Designing a nanobody against a polysaccharide biosynthesis domain-containing protein

The starting design is a 114-residue nanobody (VHH) that sits against its target using framework residues as well as its three CDR loops. The target is a polysaccharide biosynthesis domain-containing protein from Opisthokonta, possibly just one domain of it. Every structure and binding effect described here is predicted by computation, and none has been measured.

Target sequence: MDPKFLKLTKLDEKIYSTFRETFKELDIKLLKPDDLKSDEAKETWRPFCNQFEGLIEDFNYGTLLRLDCEKDYTEENTIFATRVQFFAVEIARNREGYNNTVFMSKSSKS

Starting design: QVQLVESGGGLVQAGGSLRLSCAASGSISSAIMVGWYRQAPGKQRELVAAIGRGGFPKYADSVKGRFTLSRDNAKNTVYLQMNSLKPEDTAVYYCNVYRGGFYWGQGTQVTVSS

This is the structural model for those sequences.
């Protein structure tokens, strides 16, 4: 399936539009840890994520996020992020064509 | 839908070991992520260990070298081997699976006495 049409949440459109309004030029093909974990990044991410409290279940719980969208979930290519951060980045990666070469939201193992 | 049941919790002395199990009613091999979380009283639930599709397990800094996540896809079961337990590891431990949504078990209590 073309990643541009994958839905990850019921709020994908709002998450994506708000994400790119807030992070206009963030490079989501290759994230740096500081894009998520620096004090400056946290000051932007915190209000972004908090607007989804009550709208996305478990919005602030941790999950794994890939740094390089062209690589798999390896120890060196993953970072802990909140679920809203995960959704924002992965929705944007899907919409902007960065996940076309990797099985992203679906496991090839059944 | 995925139903998850945790087991293996209990009371253990500091320095001891426990092995948690999470049995899933559906296939976990199709899950995007499988992980263990914990919640101490009055605190938010935190990610302890997780493994993504086709990947290597990743651990919170507080448990690296002490905890080992593994899965047995044939049994639809995820394990958390916890060694060198400390009182600060005391919490309810939850299994979580991401597959079209996040699914939780009901939790299993781990209590580590000093």
């Amino acid at each position: 399936m073309d990643p541009k049409f994958l839905k990850l949440t019921k709020l994908d459109e709002k998450i994506y539009s708000t994400f790119r309004e807030t992070f206009k030029e963030l490079d989501i093909k290759l994230l740096k840890p500081d894009d998520l974990k620096s004090d400056e990044a946290k000051e932007t991410w915190r209000p972004f994520c908090n607007q989804f409290e009550g709208l996305i279940e478990d919005f602030n719980y941790g999950t794994l996020l890939r740094l390089d969208c062209e690589k798999d979930y390896t120890e060196e290519n993953t970072i802990f992020a909140t679920r809203v951060q995960f959704f924002a980045v992965e929705i944007a990666r899907n919409r902007e064509g960065y996940n076309n070469t990797v099985f992203m939201s679906k496991s090839s193992k059944s | 839908q995925v139903q998850l049941v945790e087991s293996g919790g209990g009371l253990v002395q500091a320095g001891g070991s426990l092995r948690l199990s999470c049995a899933a009613s559906g296939s976990i091999s199709s899950a995007i992520m499988v992980g263990w979380y914990r919640q101490a009283p009055g605190k938010q639930r935190e990610l302890v260990a997780a493994i993504g599709r086709g990947g290597f397990p990743k651990y919170a800094d507080s448990v690296k070298g002490r905890f080992t996540l593994s899965r047995d896809n044939a049994k639809n079961t995820v394990y958390l081997q916890m060694n060198s337990l400390k009182p600060e590891d005391t919490a309810v431990y939850y299994c979580n699976v991401y597959r079209g949504g996040f699914y939780w078990g009901q939790g299993t209590q781990v209590t580590v006495s000093s």

Residues are numbered sequentially along each chain, not by an antibody scheme. In the binder's framework, Y37 hydrogen-bonds to target R83 and the G62 backbone, R45 and W104 rest on target Y61, W104 also bonds to target D58, and L47 covers target G62, T63 and F80. Binder M33 in CDR1 and A50 and K58 in CDR2 gather around target L64. In CDR3, N96 bonds to target R83, Y98 lies against target F86 and F87, and F102 against target R83 and F87. Each trial alters the best design so far, called the incumbent, and is compared with it.

Trial 1. S30D in CDR1 and I51M in CDR2 leave predicted affinity about the same. Position 30 has no steady contact with either side chain, and position 51 only grazes target L64 before and after, which probably explains the indifference. Binder Y98 loses its packing on target F87 at no evident cost. The starting design remains the incumbent.

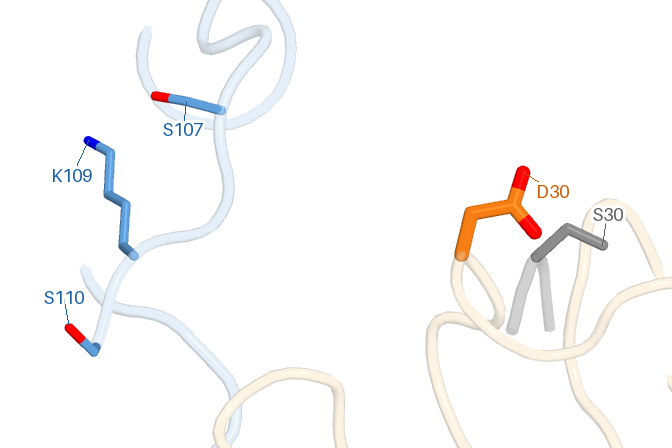
S30D is shown near target S107, K109 and S110, with the old side chain gray, the new one orange and the target's residues blue. Throughout, dashed lines are the polar contacts of just the one model drawn; some don't hold up in repeat predictions, and the text doesn't count them.

Trial 2. R53K in CDR2 and F102N in CDR3 are predicted to weaken binding. R53 only brushes the target around Y73 and K106, whereas the F102 ring packs on target R83 and F87. The variant cannot be placed confidently, so there are no new contacts to explain the result or assign it to either substitution. The pair is dropped.

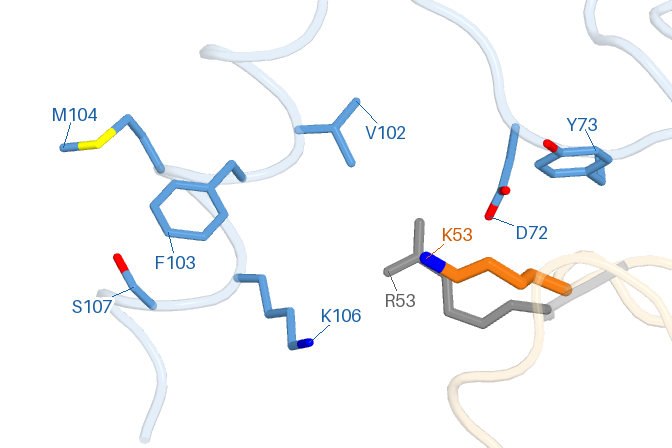
R53K is shown with nearby target residues including D72, Y73, F103 and K106.

Trial 3. With I32F in CDR1 and Y98V in CDR3, predicted affinity is lower. A bulky ring replaces a side chain that skims target Y73, and a short valine replaces the tyrosine lying on target F86 and F87. Crowding or lost reach could be responsible, but the variant's pose is too uncertain to tell. Neither is kept.

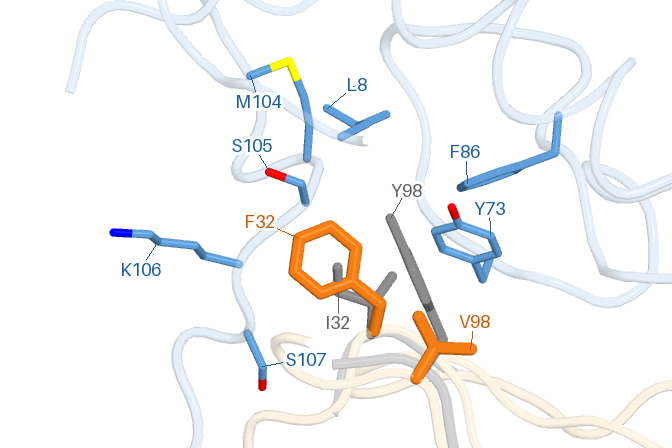
I32F and Y98V are laid onto the earlier design's pose, near target L8, Y73, F86 and K106.

Trial 4. I32S in CDR1 with K58Q in CDR2 is predicted to destabilize the complex. Binder I32 hardly touches the target, but K58 packs along target L64, T78, I79 and F80 and bonds to the backbone of E75 and T78. A shorter, neutral glutamine may not do both jobs, although no reliable pose is available to check this. The starting design stands.

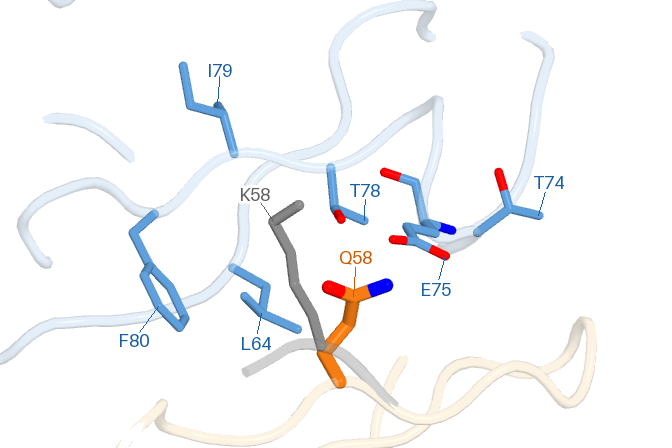
K58Q is shown among target L64, E75, T78, I79 and F80.

Trial 5. M33Q in CDR1 and G100S in CDR3 are predicted to strengthen binding. Methionine simply packs on target L64. Glutamine keeps that contact, adds packing on target Y73, and hydrogen-bonds to T63, Y73 and the L64 backbone. Its amide seems to satisfy polar groups that methionine leaves unused, making it the likelier contributor, though S100, which grazes target K7, is not tested separately. Elsewhere, binder R53 gains a backbone bond with target Y73, and binder W104 loses its bond to target D58. This variant becomes the incumbent.

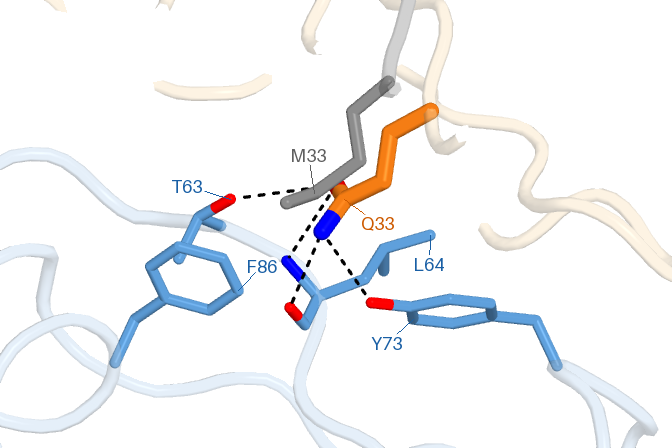
M33Q is shown with target T63, L64, Y73 and F86.

Trial 6. Predicted affinity increases with R53K in CDR2 and R99W in CDR3. Lysine keeps arginine's backbone bond with target Y73, neither residue at 99 makes a steady contact, and binder F56 loses packing on target T74 and E75. These contacts do not explain the gain. Both substitutions are carried forward.

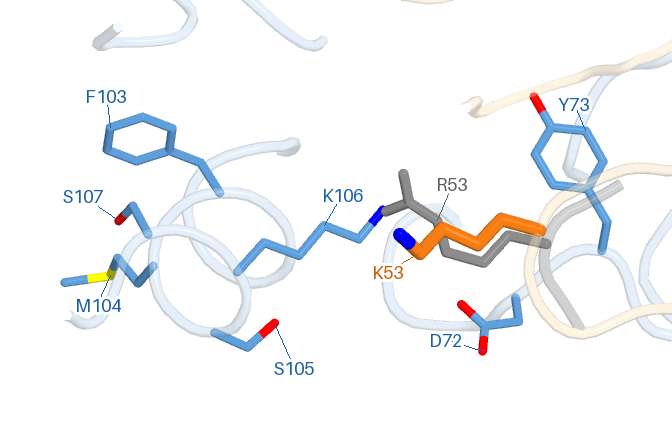
R53K is shown beside target D72, Y73 and the stretch from F103 to S107.

Trial 7. G55S and Y59W, both in CDR2, are predicted to weaken binding greatly. Serine adds a hydrogen bond to the backbone of target Y73, which glycine only brushes, while position 59 stays at the fringe of target F80. Binder K58 gains a bond to the target E75 backbone, and binder Q33 loses its bond to target Y73. The contacts hardly account for so large a drop; perhaps the loop needs glycine's flexibility or accommodates tryptophan poorly. The incumbent is unchanged.

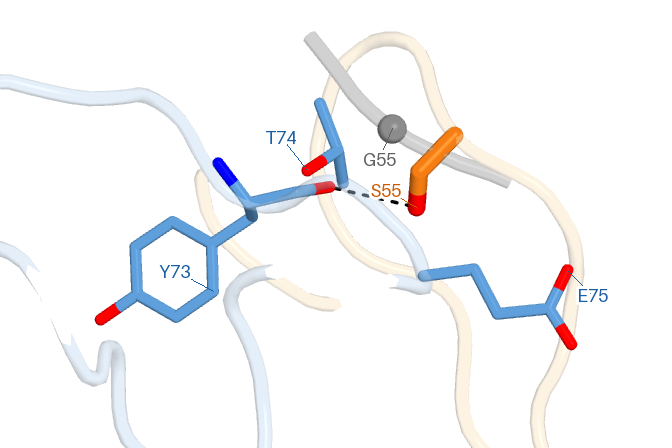
G55S is shown with target Y73, T74 and E75.

Trial 8. Y98I and F102N, both in CDR3, are predicted to stabilize the complex greatly. Isoleucine keeps tyrosine's packing on target F86 and adds R83. Asparagine gives up phenylalanine's packing on target R83 and F86, stays against F87, and hydrogen-bonds to target D58 and R83. An amide both donates and accepts hydrogen bonds, which plausibly suits this acidic and basic pair. Binder G101 also gains a backbone bond with target K7, while binder I32, Q33 and K53 lose contacts with target Y73. Both substitutions enter the incumbent. F102N was also in the losing pair of trial 2, so its value may depend on its neighbors.

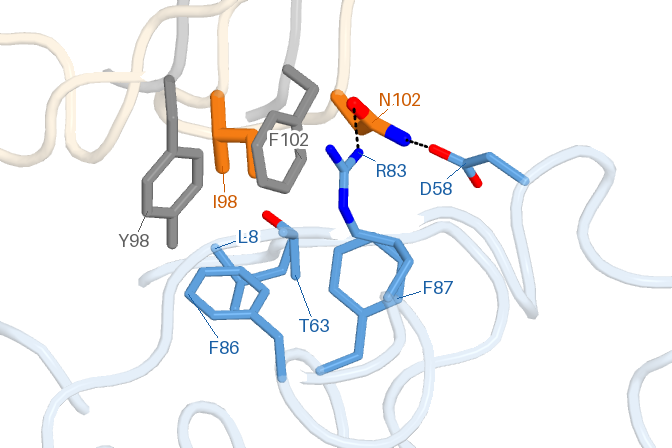
F102N and Y98I are shown with target D58, R83, F86 and F87.

Trial 9. V34L in CDR1 and K58R in CDR2 make little difference to predicted affinity. Position 34 has no steady contact either way. Arginine preserves lysine's packing on target L64 and F80 and trades packing on T78 for a hydrogen bond, suggesting that either long, positive side chain can serve. The incumbent is retained.

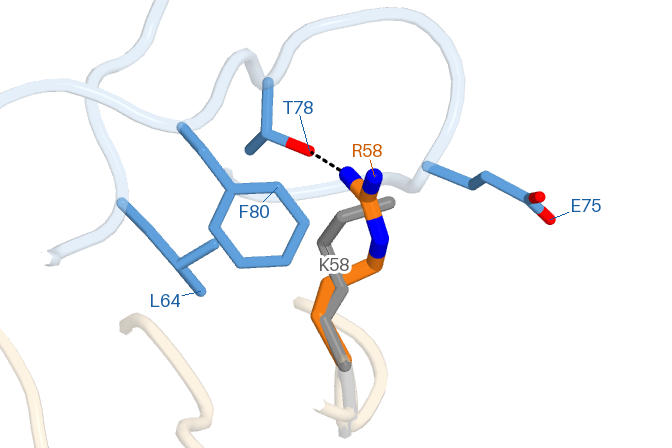
K58R is shown with target L64, E75, T78 and F80.

Trial 10. Predicted affinity decreases with I98L and G101A in CDR3. Leucine packs on target R83 and F86 as isoleucine does, but alanine loses glycine's backbone bond with target K7 and merely brushes K7 and L8. Binder Q33 also loses its bond to target T63, and binder N102 its packing on target F87. Glycine may allow a backbone shape that even a methyl group disturbs. Neither substitution is kept.

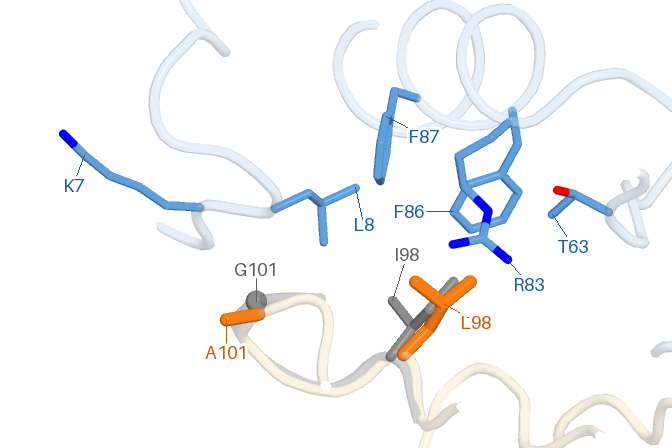
I98L and G101A are shown with target K7, L8, R83 and F86.

Trial 11. Q33F in CDR1 and N102Y in CDR3 leave predicted affinity far lower. Phenylalanine cannot make glutamine's bonds to target T63 and the L64 backbone, and scarcely touches that patch. Tyrosine still bonds to target D58 and packs on F87, but lacks asparagine's bond to R83. Both sites appear to suit amides better than rings, though their shares of the loss cannot be separated. The incumbent stays.

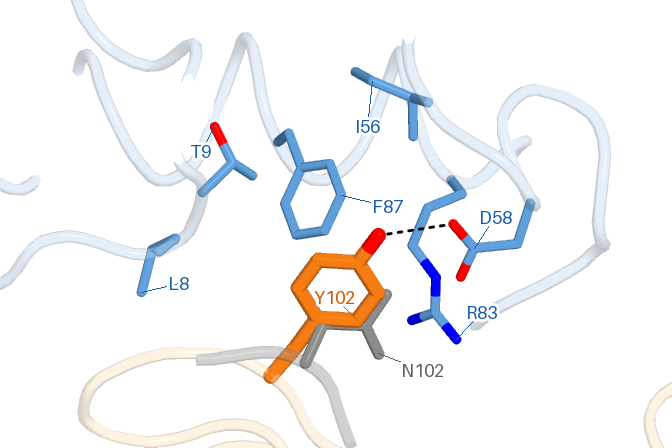
N102Y is shown with target residues including D58, R83 and F87.

Trial 12. A50L and K53R in CDR2 are predicted to destabilize the complex. Leucine extends alanine's packing on target L64 to T63, and arginine makes a backbone bond with target Y73, which lysine now only grazes. Binder Q33 gains contacts with target Y73 and F86, but binder Q33, L47 and K58 lose packing on target L64, G62 and T78, respectively. The larger residue at 50 may be displacing its neighbors. The pair is discarded.

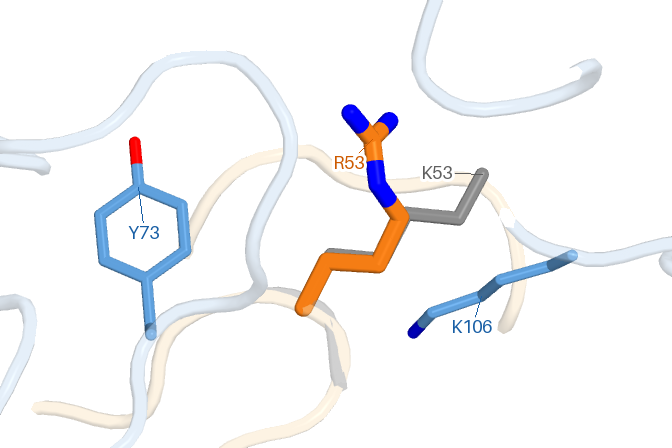
K53R is shown with target Y73 and K106.

Trial 13. With K53A in CDR2 and G101V in CDR3, predicted affinity decreases sharply. Alanine, like lysine, only skims target D72, Y73 and K106. Valine loses the backbone bond with target K7, and binder Q33 again loses its bond to target T63. The resemblance to trial 10 points to position 101, although removing lysine's charge could contribute. The incumbent holds.

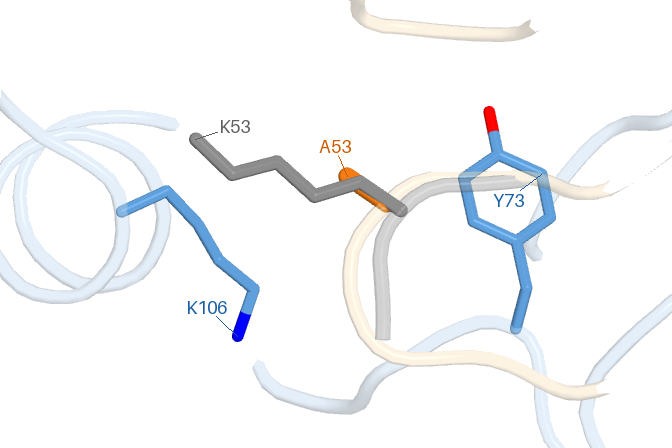
K53A is shown with target Y73 and K106.

Trial 14. I98F and W99I in CDR3 are predicted to weaken binding. Phenylalanine packs on target L8, F86 and F87 but leaves R83, and isoleucine at 99 loses tryptophan's light touch on target L6, K7 and L8. Binder G101 loses its bond with target K7, and binder N102 its contacts with target R83 and F87. The ring's wider packing may come at the expense of the loop's hydrogen bonds. Neither is carried forward.

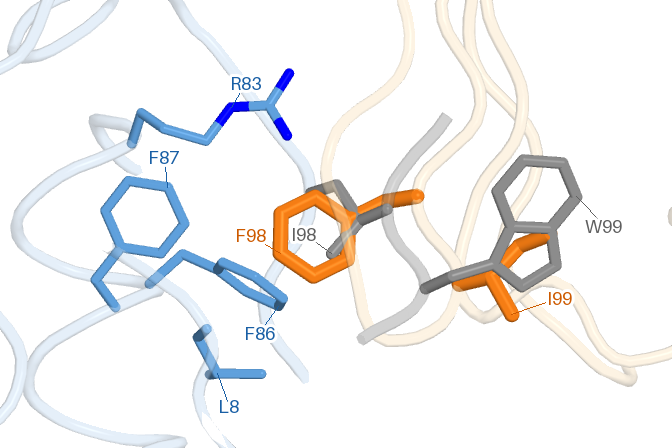
I98F and W99I are shown with target L8, R83, F86 and F87.

Trial 15. Predicted affinity is lower with I51V in CDR2 and G101T in CDR3. Position 51 still just grazes target L64. Threonine packs on target L8 in place of glycine's backbone bond with K7, while binder Q33 loses its bond to target T63 and binder I98 its packing on target R83. The new contact apparently does not repay these losses, and the incumbent remains.

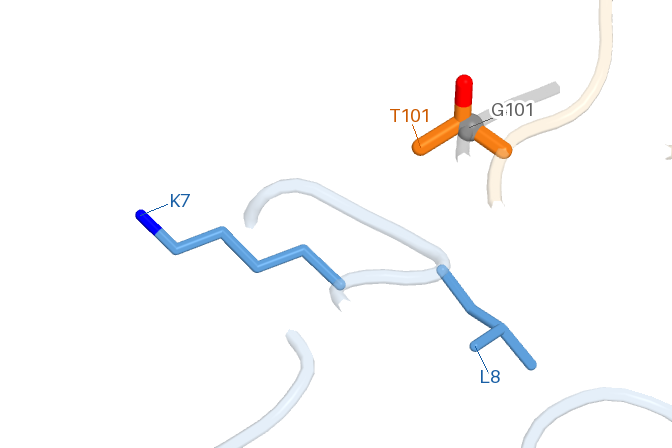
G101T is shown with target K7 and L8.

Trial 16. K53N in CDR2 and G101Y in CDR3 are predicted to destabilize the complex. Asparagine settles against target K106, which lysine only brushes, tyrosine packs on target K7, L8 and T9, and binder S100 gains a backbone bond with target L8. Yet the bonds from binder 101 to target K7 and from binder Q33 to target T63 disappear again, and they seem to matter more than the added contacts. Both substitutions are dropped.

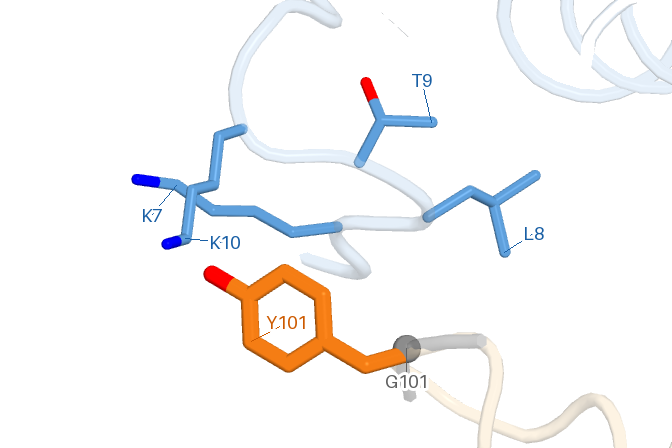
G101Y is shown with target K7, L8, T9 and K10.

Trial 17. G52Y and Y59F in CDR2 are predicted to weaken binding severely. Binder G52 lightly touches target L64 and Y73, and Y59 lightly touches target F80. There may be no room for a ring at 52, but the variant has no dependable pose, and position 59 also changed in the large loss of trial 7. The incumbent is kept.

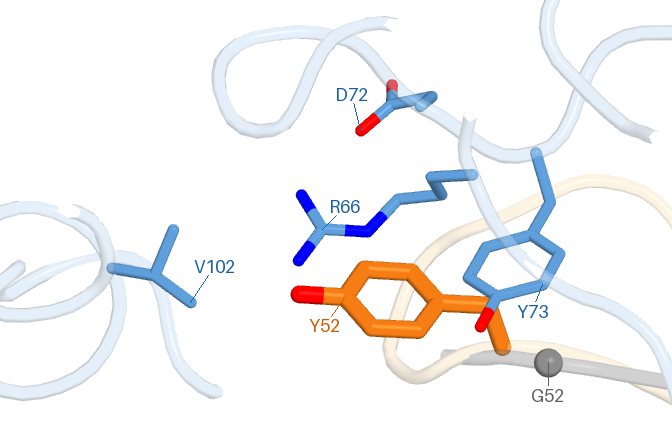
G52Y is shown with target R66, D72, Y73 and V102.

The best design overall comes from trial 8 and carries M33Q, R53K, Y98I, R99W, G100S and F102N. Its predicted affinity is far higher than the starting design's, and its interface is modelled with confidence.

Final design: QVQLVESGGGLVQAGGSLRLSCAASGSISSAIQVGWYRQAPGKQRELVAAIGKGGFPKYADSVKGRFTLSRDNAKNTVYLQMNSLKPEDTAVYYCNVIWSGNYWGQGTQVTVSS

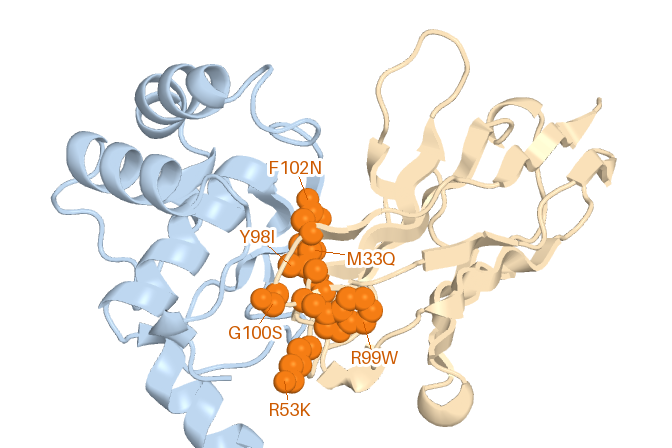
The whole final complex is shown with the target pale blue, the binder pale orange and the side chains that differ from the start as orange spheres.

Against this target, the predictions favor hydrophobic packing bordered by well-placed hydrogen bonds. Binder Y37, N96 and N102 all bond to target R83, with the small amide at 102 also reaching target D58. Beside them, isoleucine is the favored residue at binder 98, covering target R83 and F86. Around target L64, the preferred binder residues are glutamine at 33, a small alanine at 50, and a long, positive lysine or arginine at 58. Binder S100 and G101 hold the backbone of target K7. Framework R45, L47 and W104 supply further packing, though they, like Y37 and N96, are never varied.

The predictions most consistently disfavor replacing binder G101: every replacement loses the bond with target K7 and belongs to a variant with lower predicted affinity. They also caution against exchanging the amides at binder 33 and 102 for rings, and against enlarging binder A50, G52 or G55. Because substitutions come in pairs, these preferences are inferences, but together they favor preserving the bonds to target K7, T63 and R83 over adding bulk to gain contacts.